# Fitting a minibinder to a Bacteroidota ester cyclase

The binder covers a patch of a Bacteroidota ester cyclase made of strands, loops and helices, where methionines and aromatic side chains lie among polar and charged groups. All structures and binding outcomes here come from computation, not experiment.

Target sequence: MIEKHKEIARLISQRVVNEKDYAAIEEHLTTDYIYHGLGGMMSKTPKGFMEAIKGFHAAIPDLKSEIIDIIGEADRLVLRFNFTGTHKGEFMGFPASGANLHFEGMIMRRFEGEKVAEDWDYFDFPTVVSQIQNSLKVSL

Starting minibinder: GLTPKQEMKLAAKEALEALGLDEDVDFDEAFANDDADPGIQAEVAIMKAIGKRILKDFLDENGLNQ

Modelled complex:
């Protein structure tokens, strides 16, 4: 199962994030999927996952993800991602800055069979903030 | 009982109150879309409040405020 779970994780990253093929969300997430976000905020539907990704795409239209590492045990994966893109829309309260973004994230992902049931997301927001601030300092 | 939307709105408000940022957020606007996921709206509201404060402090500290 672990190798199948890794295959599914790679498909989600490529189709949803890189190709904006949001149909893959319902194909690979359980109906009662749970997303754990910043500040302990929680979404309990695959629709929430779609909305989160669309928010990223609105702010960073050229967003690309690359899986750097995957570790798996039992029904869980831990994934480390690299993200790149251009800050072209409002993101995290910052108006578009034109900054070139390059940052990492990590996700713990729990599966039920061949579908993703639960994610805990962590992103390196301090790096994003630093890149935006550096862009603003040069432009101003 | 509270609806899921009301629960997430309250949780976001409490988190921001703990940071002294709750007055920087229009919660009615942040949760205006009834079709949007309230957990995502809550997360976005928290991120926006934090980011706006960071931006303001950065501009002030660097003499870039208008």

Each variant edits the binder and is compared with the current lead, initially the starting design.

## The middle of helix 3

Problem: Binder Lys48 forms a salt bridge with target Glu90 and rests on target Gly93. Does Lys48Arg reduce predicted affinity?

Solution: No, affinity seems to increase, and this variant becomes the current lead. Arginine keeps both contacts, and its broader charged group may pair better with the carboxylate.

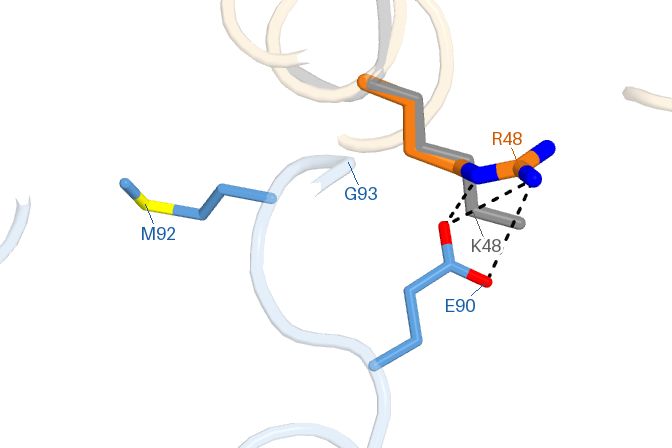
Lys48Arg beside target Glu90, Met92 and Gly93, with the old side chain gray, the new one orange and target residues blue. Only one of the repeated predictions is pictured each time, with dashes for its possible hydrogen bonds; the discussion ignores those that don't recur across predictions.

Problem: Binder Glu43 hydrogen-bonds to the target's Tyr35 and Leu38 backbone, and packs against both residues, Gly37 and Met41. Could Glu43Met boost predicted binding?

Solution: No, binding likely stays level, so the lead stands. The hydrogen bonds go, but methionine lies against target Tyr35, Gly37, Met41 and Met42, and binder Ile54 reaches target Phe125. Packing may offset the loss.

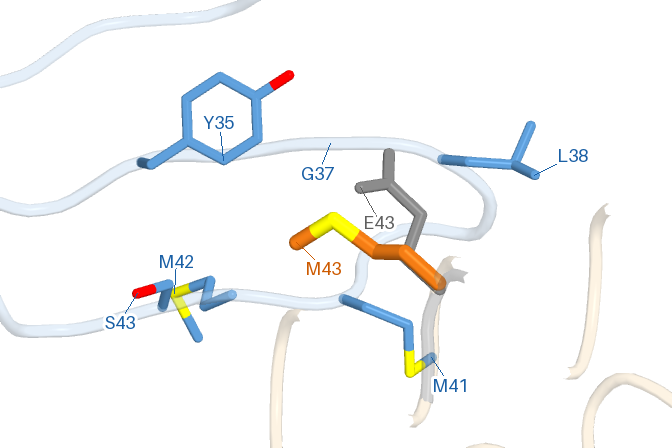
Glu43Met among target Tyr35, Gly37, Leu38 and Met41.

Problem: Does Glu43Phe, replacing the same hydrogen-bonding glutamate, cost us any predicted binding?

Solution: Yes, the model has it binding less well. The ring meets target Leu38 and Met41 but misses Tyr35, and the contacts of binder Asp37 and Ile40 shift. A rigid ring probably adapts less well here than a flexible chain.

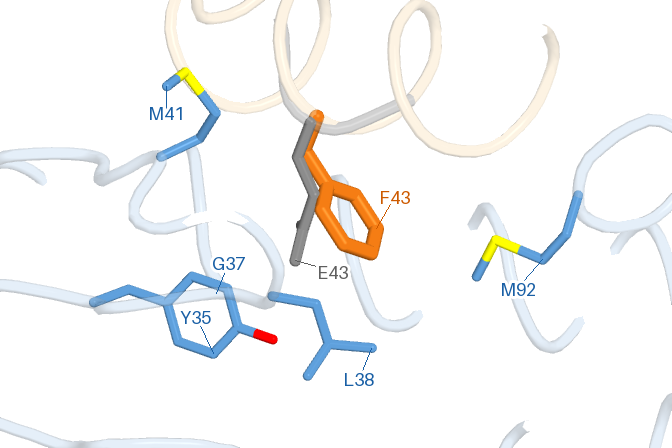
Glu43Phe with target Tyr35, Leu38 and Met41.

## Around the target's Met41

Problem: Binder Ala12, in helix 1, only grazes target Met41. Does Ala12Phe reduce predicted affinity?

Solution: Yes, affinity seems to decrease. The ring packs against Met41, but contacts with target Thr45, Gly93 and Pro95 disappear, suggesting that its bulk nudges the binder aside.

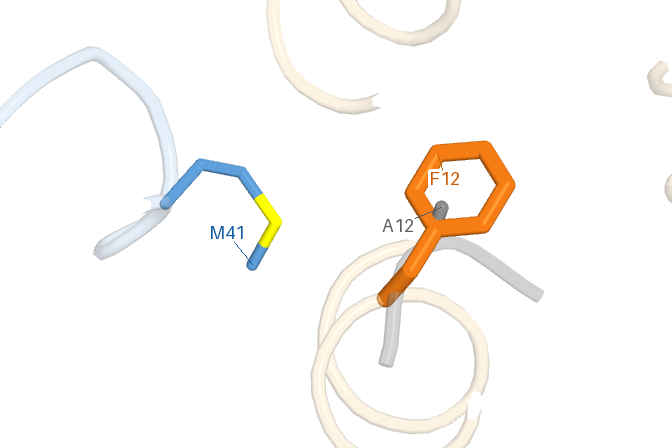
Ala12Phe beside target Met41.

Problem: Binder Ala42, in helix 3, rests against target Met41. Could Ala42Arg boost predicted binding?

Solution: No, it likely reduces binding sharply. Arginine merely brushes target Gly39, Gly40 and Met41, and binder Glu43 loses its hydrogen bond to target Tyr35. The spot probably cannot accommodate a long, charged side chain.

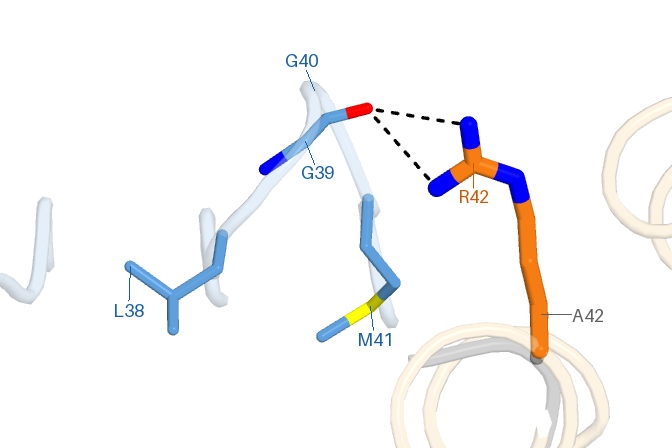
Ala42Arg near target Gly39, Gly40 and Met41.

## The start of helix 3 and the preceding loop

Problem: Binder Ile40 nestles among target Tyr35, Ser43, Gly48 and Ala52. Does Ile40His cost us any predicted binding?

Solution: Yes, some computed binding is lost. Histidine touches only target Glu51 and Ala52. A flat, polar ring apparently fills this hollow less well than a branched hydrocarbon.

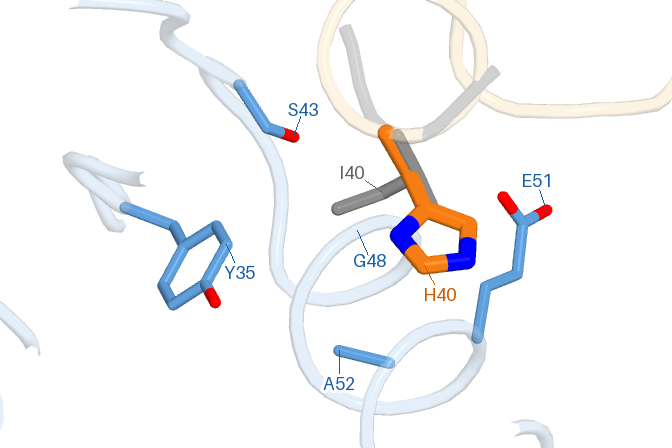
Ile40His among target Tyr35, Ser43, Gly48, Glu51 and Ala52.

Problem: Binder Asp37, in the loop, hydrogen-bonds to target Ser43 and Thr45 and, through backbone, Glu51. Does Asp37Glu reduce predicted affinity?

Solution: Yes, affinity seems to fall. The hydrogen bonds survive, but the longer side chain brings its negative charge close to target Glu51, and repulsion may be the cause.

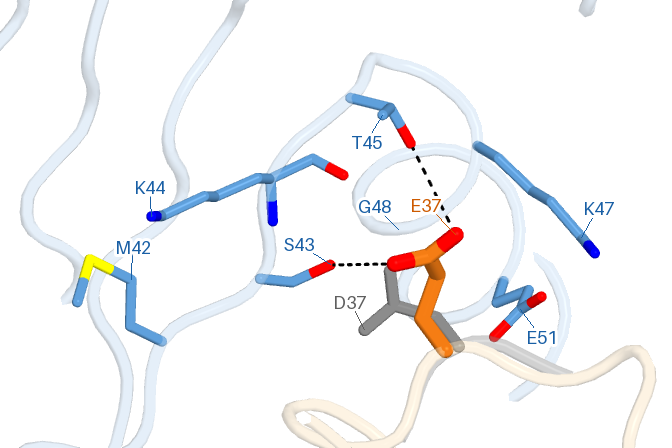
Asp37Glu with target Ser43, Thr45 and Glu51.

Problem: Could Ile40Lys, replacing the binder isoleucine beside target Tyr35, Ser43, Gly48 and Ala52, boost predicted binding?

Solution: No, it likely reduces binding. Lysine retains only Ala52, and binder Glu43 stops packing against target Tyr35. As with histidine, lost hydrophobic packing is a plausible explanation.

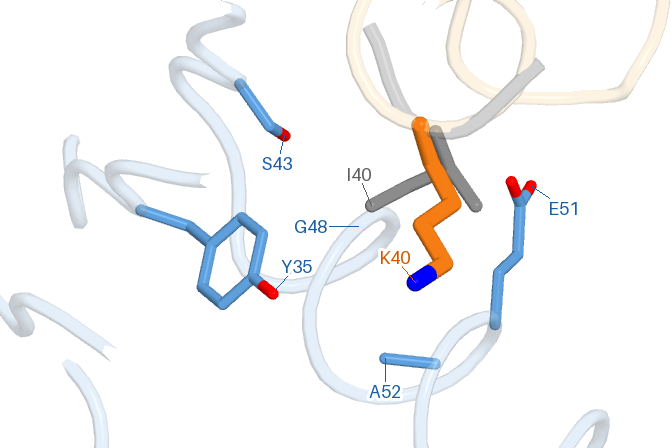
Ile40Lys among target Tyr35, Ser43, Gly48 and Ala52.

## Along helices 1 and 3

Problem: Binder Ala12 and Ala42 border target Met41, binder Arg48 pairs with target Glu90, and binder Gly51 skims target Met92 and Phe94. Do Ala12Trp, Ala42Phe, Arg48Met and Gly51Met together cost us any predicted binding?

Solution: Yes, the predicted loss is large, and the model cannot place the binder reliably. Added bulk and removal of the salt bridge's positive partner could both matter, but no single edit can be blamed.

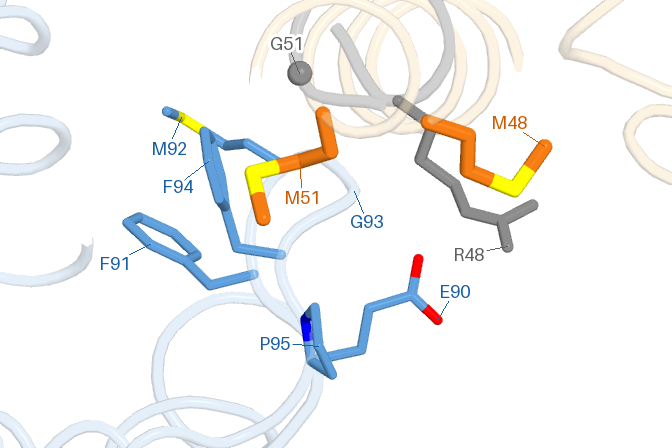
Arg48Met and Gly51Met near target Glu90, Met92 and Phe94, with the variant laid onto the earlier design's pose.

Problem: The binder's Met8 touches target Met41, its Met47 meets target Leu38 and Met92, and its Gly51 and Ile54 lie by target Phe94. Do Met8Tyr, Met47Ala, Gly51Leu and Ile54Glu reduce predicted affinity?

Solution: Yes, affinity seems to drop steeply, and the binding arrangement is again uncertain. Trimming one hydrophobic contact, putting charge at another and crowding position 51 are all suspects.

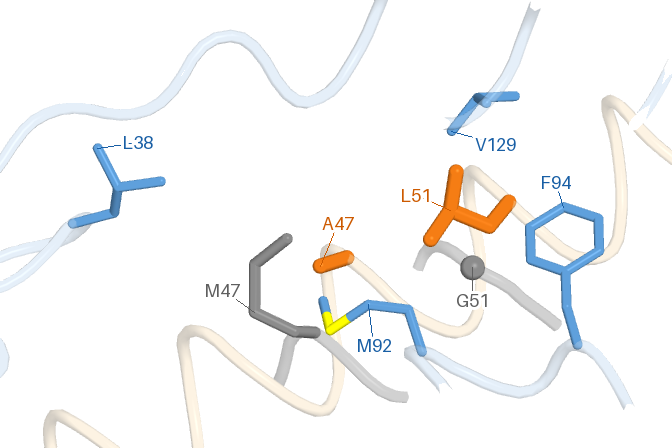
Gly51Leu and Met47Ala near target Leu38, Met92, Phe94 and Val129.

Problem: Binder Arg48 makes the salt bridge to target Glu90. Could Arg48His boost predicted binding?

Solution: No, it likely weakens binding. Histidine still touches target Gly93 but offers Glu90 only a hydrogen bond. Since it is mostly uncharged at neutral pH, this suggests that the positive charge matters.

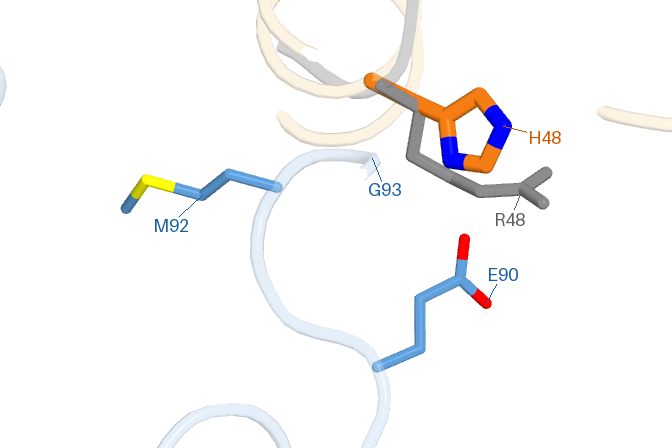
Arg48His beside target Glu90 and Gly93.

Problem: Binder Ile46 leans on target Met41. Does Ile46Val cost us any predicted binding?

Solution: No, computed binding holds about level, and the lead stands. Valine still reaches Met41, so the extra carbon seems dispensable, although contacts with target Thr45 and Gly37 slip.

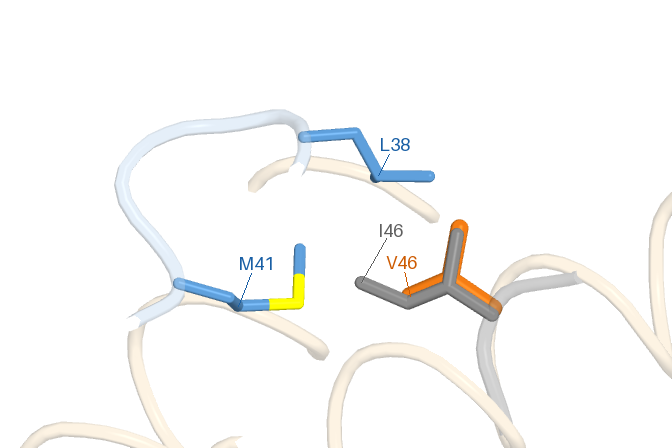
Ile46Val beside target Leu38 and Met41.

Problem: Binder Ala42 presents its methyl group to target Met41. Does Ala42Ser reduce predicted affinity?

Solution: Yes, affinity seems to decrease. Serine keeps the contact, so the cause is unclear, though a hydroxyl may sit poorly against methionine.

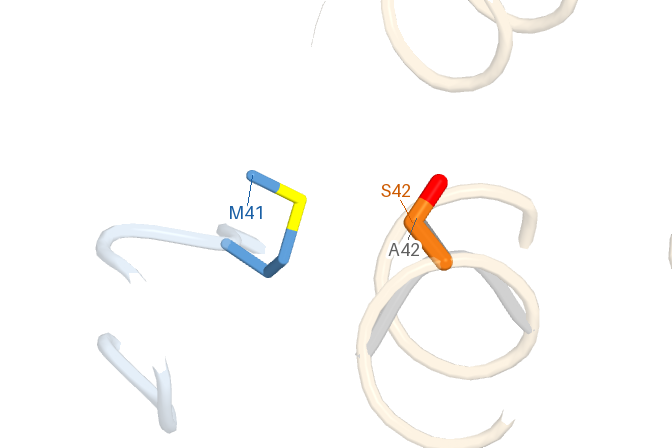
Ala42Ser beside target Met41.

Problem: Binder Leu59, late in helix 3, scarcely reaches target Leu140. Could Leu59Arg boost predicted binding?

Solution: No, it likely reduces binding. Arginine brushes target Pro95 instead, a small shift that does not explain the decline.

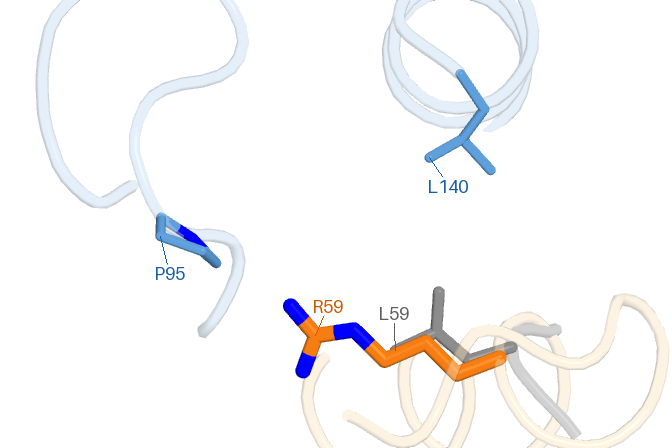
Leu59Arg near target Pro95 and Leu140.

## Across the helices and the tail

Problem: Binder Ala15, Asp28 and Asp57, in helices 1, 2 and 3, make no lasting target contact, while binder Ala42 touches target Met41. Do Ala15Phe, Asp28Glu, Ala42Gly and Asp57Glu cost us any predicted binding?

Solution: No, the variant gains computed binding and becomes the current lead, with all four edits carried forward. Phe15 settles on target Gly39, Gly42 only grazes target Met41, and neither glutamate engages the target. Binder Met8 and Ala12 gain packing on target Met42 and Met41 respectively, while contacts with target Thr45 and Pro95 lapse. Helix 1 may sit more snugly, but the credit cannot be divided.

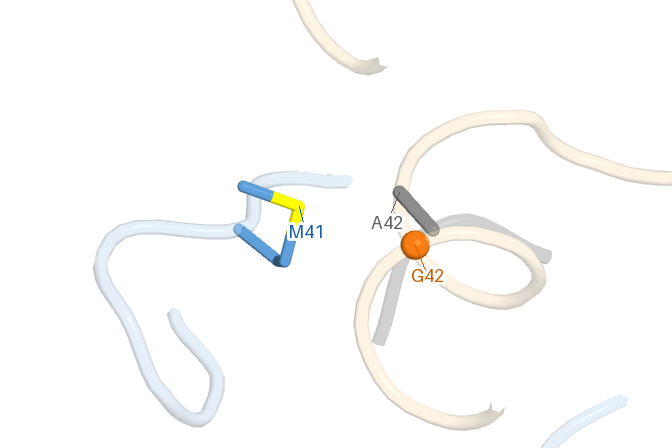
Ala42Gly beside target Met41.

Problem: Binder Gly51 lightly touches target Met92 and Phe94. Does Gly51Phe reduce predicted affinity?

Solution: Yes, affinity seems to decrease greatly. The ring meets target Phe91, Met92, Phe94, Phe125 and Val129, yet binder Ile54 loses target Phe94 and binder Ile40 loses target Ala52. It may wedge the helix out of position, so added contacts need not mean a better fit.

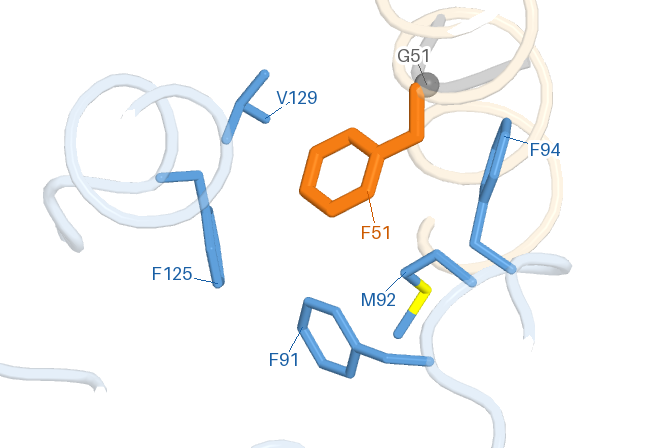
Gly51Phe among target Phe91, Met92, Phe94, Phe125 and Val129.

Problem: Binder Ala36 skims target Lys47 and Glu51, binder Ile40 and Glu43 engage target Tyr35, and binder Met47 touches target Leu38, Met92 and Phe125. Could Ala36Asp, Ile40Gln, Glu43Tyr and Met47Trp boost predicted binding?

Solution: No, together they likely reduce it. Trp47 adds target Phe123, but Gln40 and Tyr43 both miss target Tyr35, the hydrogen bonds at position 43 vanish, and Asp36 sits near the like charge of target Glu51. Any of these might contribute.

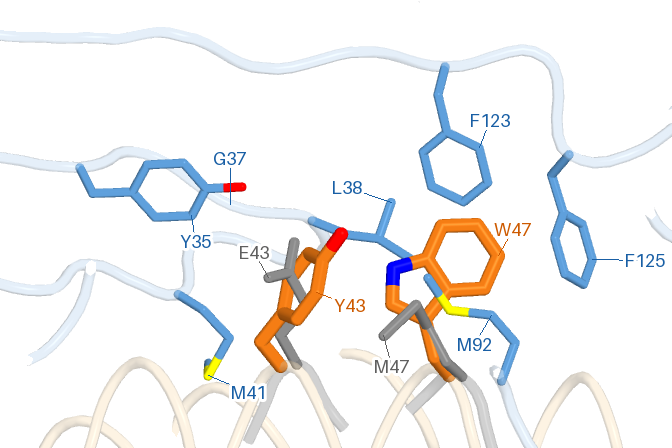
Glu43Tyr and Met47Trp with target Tyr35, Leu38, Met92, Phe123 and Phe125.

Problem: Gln66, the binder's last residue, has no stable target contact. Does Gln66Leu cost us any predicted binding?

Solution: No, computed binding improves, making this the current lead. Leucine packs against target Pro95, plausibly anchoring the tail on a nonpolar ring. Binder Met47 also reaches target Phe91, while binder Arg48 leaves target Gly93.

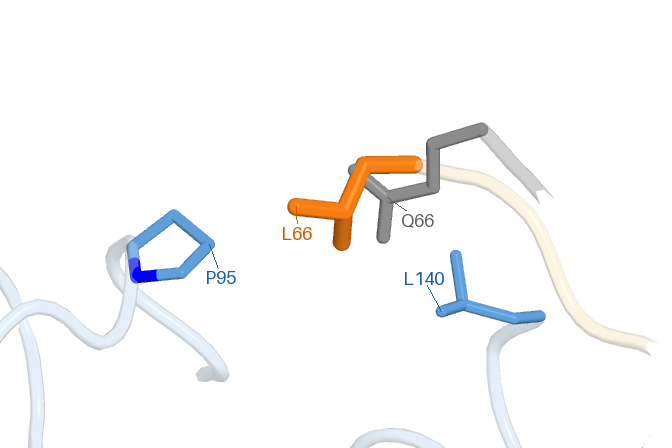
Gln66Leu near target Pro95 and Leu140.

## The whole interface

The best design carries Ala15Phe, Asp28Glu, Ala42Gly, Lys48Arg, Asp57Glu and Gln66Leu. Its interface is modelled with confidence, and it is predicted to bind far better than the starting design.

Final sequence: GLTPKQEMKLAAKEFLEALGLDEDVDFEEAFANDDADPGIQGEVAIMRAIGKRILKEFLDENGLNL

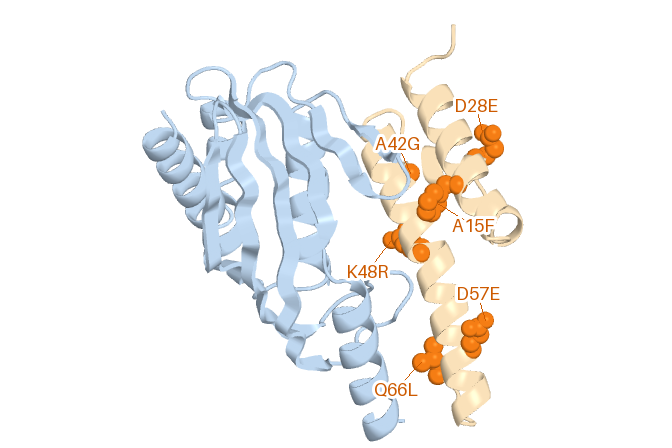
The final complex, with the target pale blue, the binder pale orange and side chains that differ from the start as orange spheres.

The predictions favor a hydrophobic helix 3 face with polar anchors. The binder's Ile40 fits beside target Tyr35 and Ala52, its position 46 takes isoleucine or valine against target Met41, and its Met47, Ile54 and Leu55 cover the target's Met92 and Phe94 region. Binder Phe15 on target Gly39 and binder Leu66 on target Pro95 extend this footprint.

For anchors, they favor the short Asp37 by target Ser43 and arginine at position 48 opposite target Glu90. Binder position 43 suits glutamate or flexible methionine against target Tyr35.

They also favor keeping binder positions 12, 42 and 51 small and retaining Leu59. The changes to avoid are polar residues at position 40, serine at 42, aromatic rings at 43, loss of positive charge at 48, and extra negative charge near target Glu51.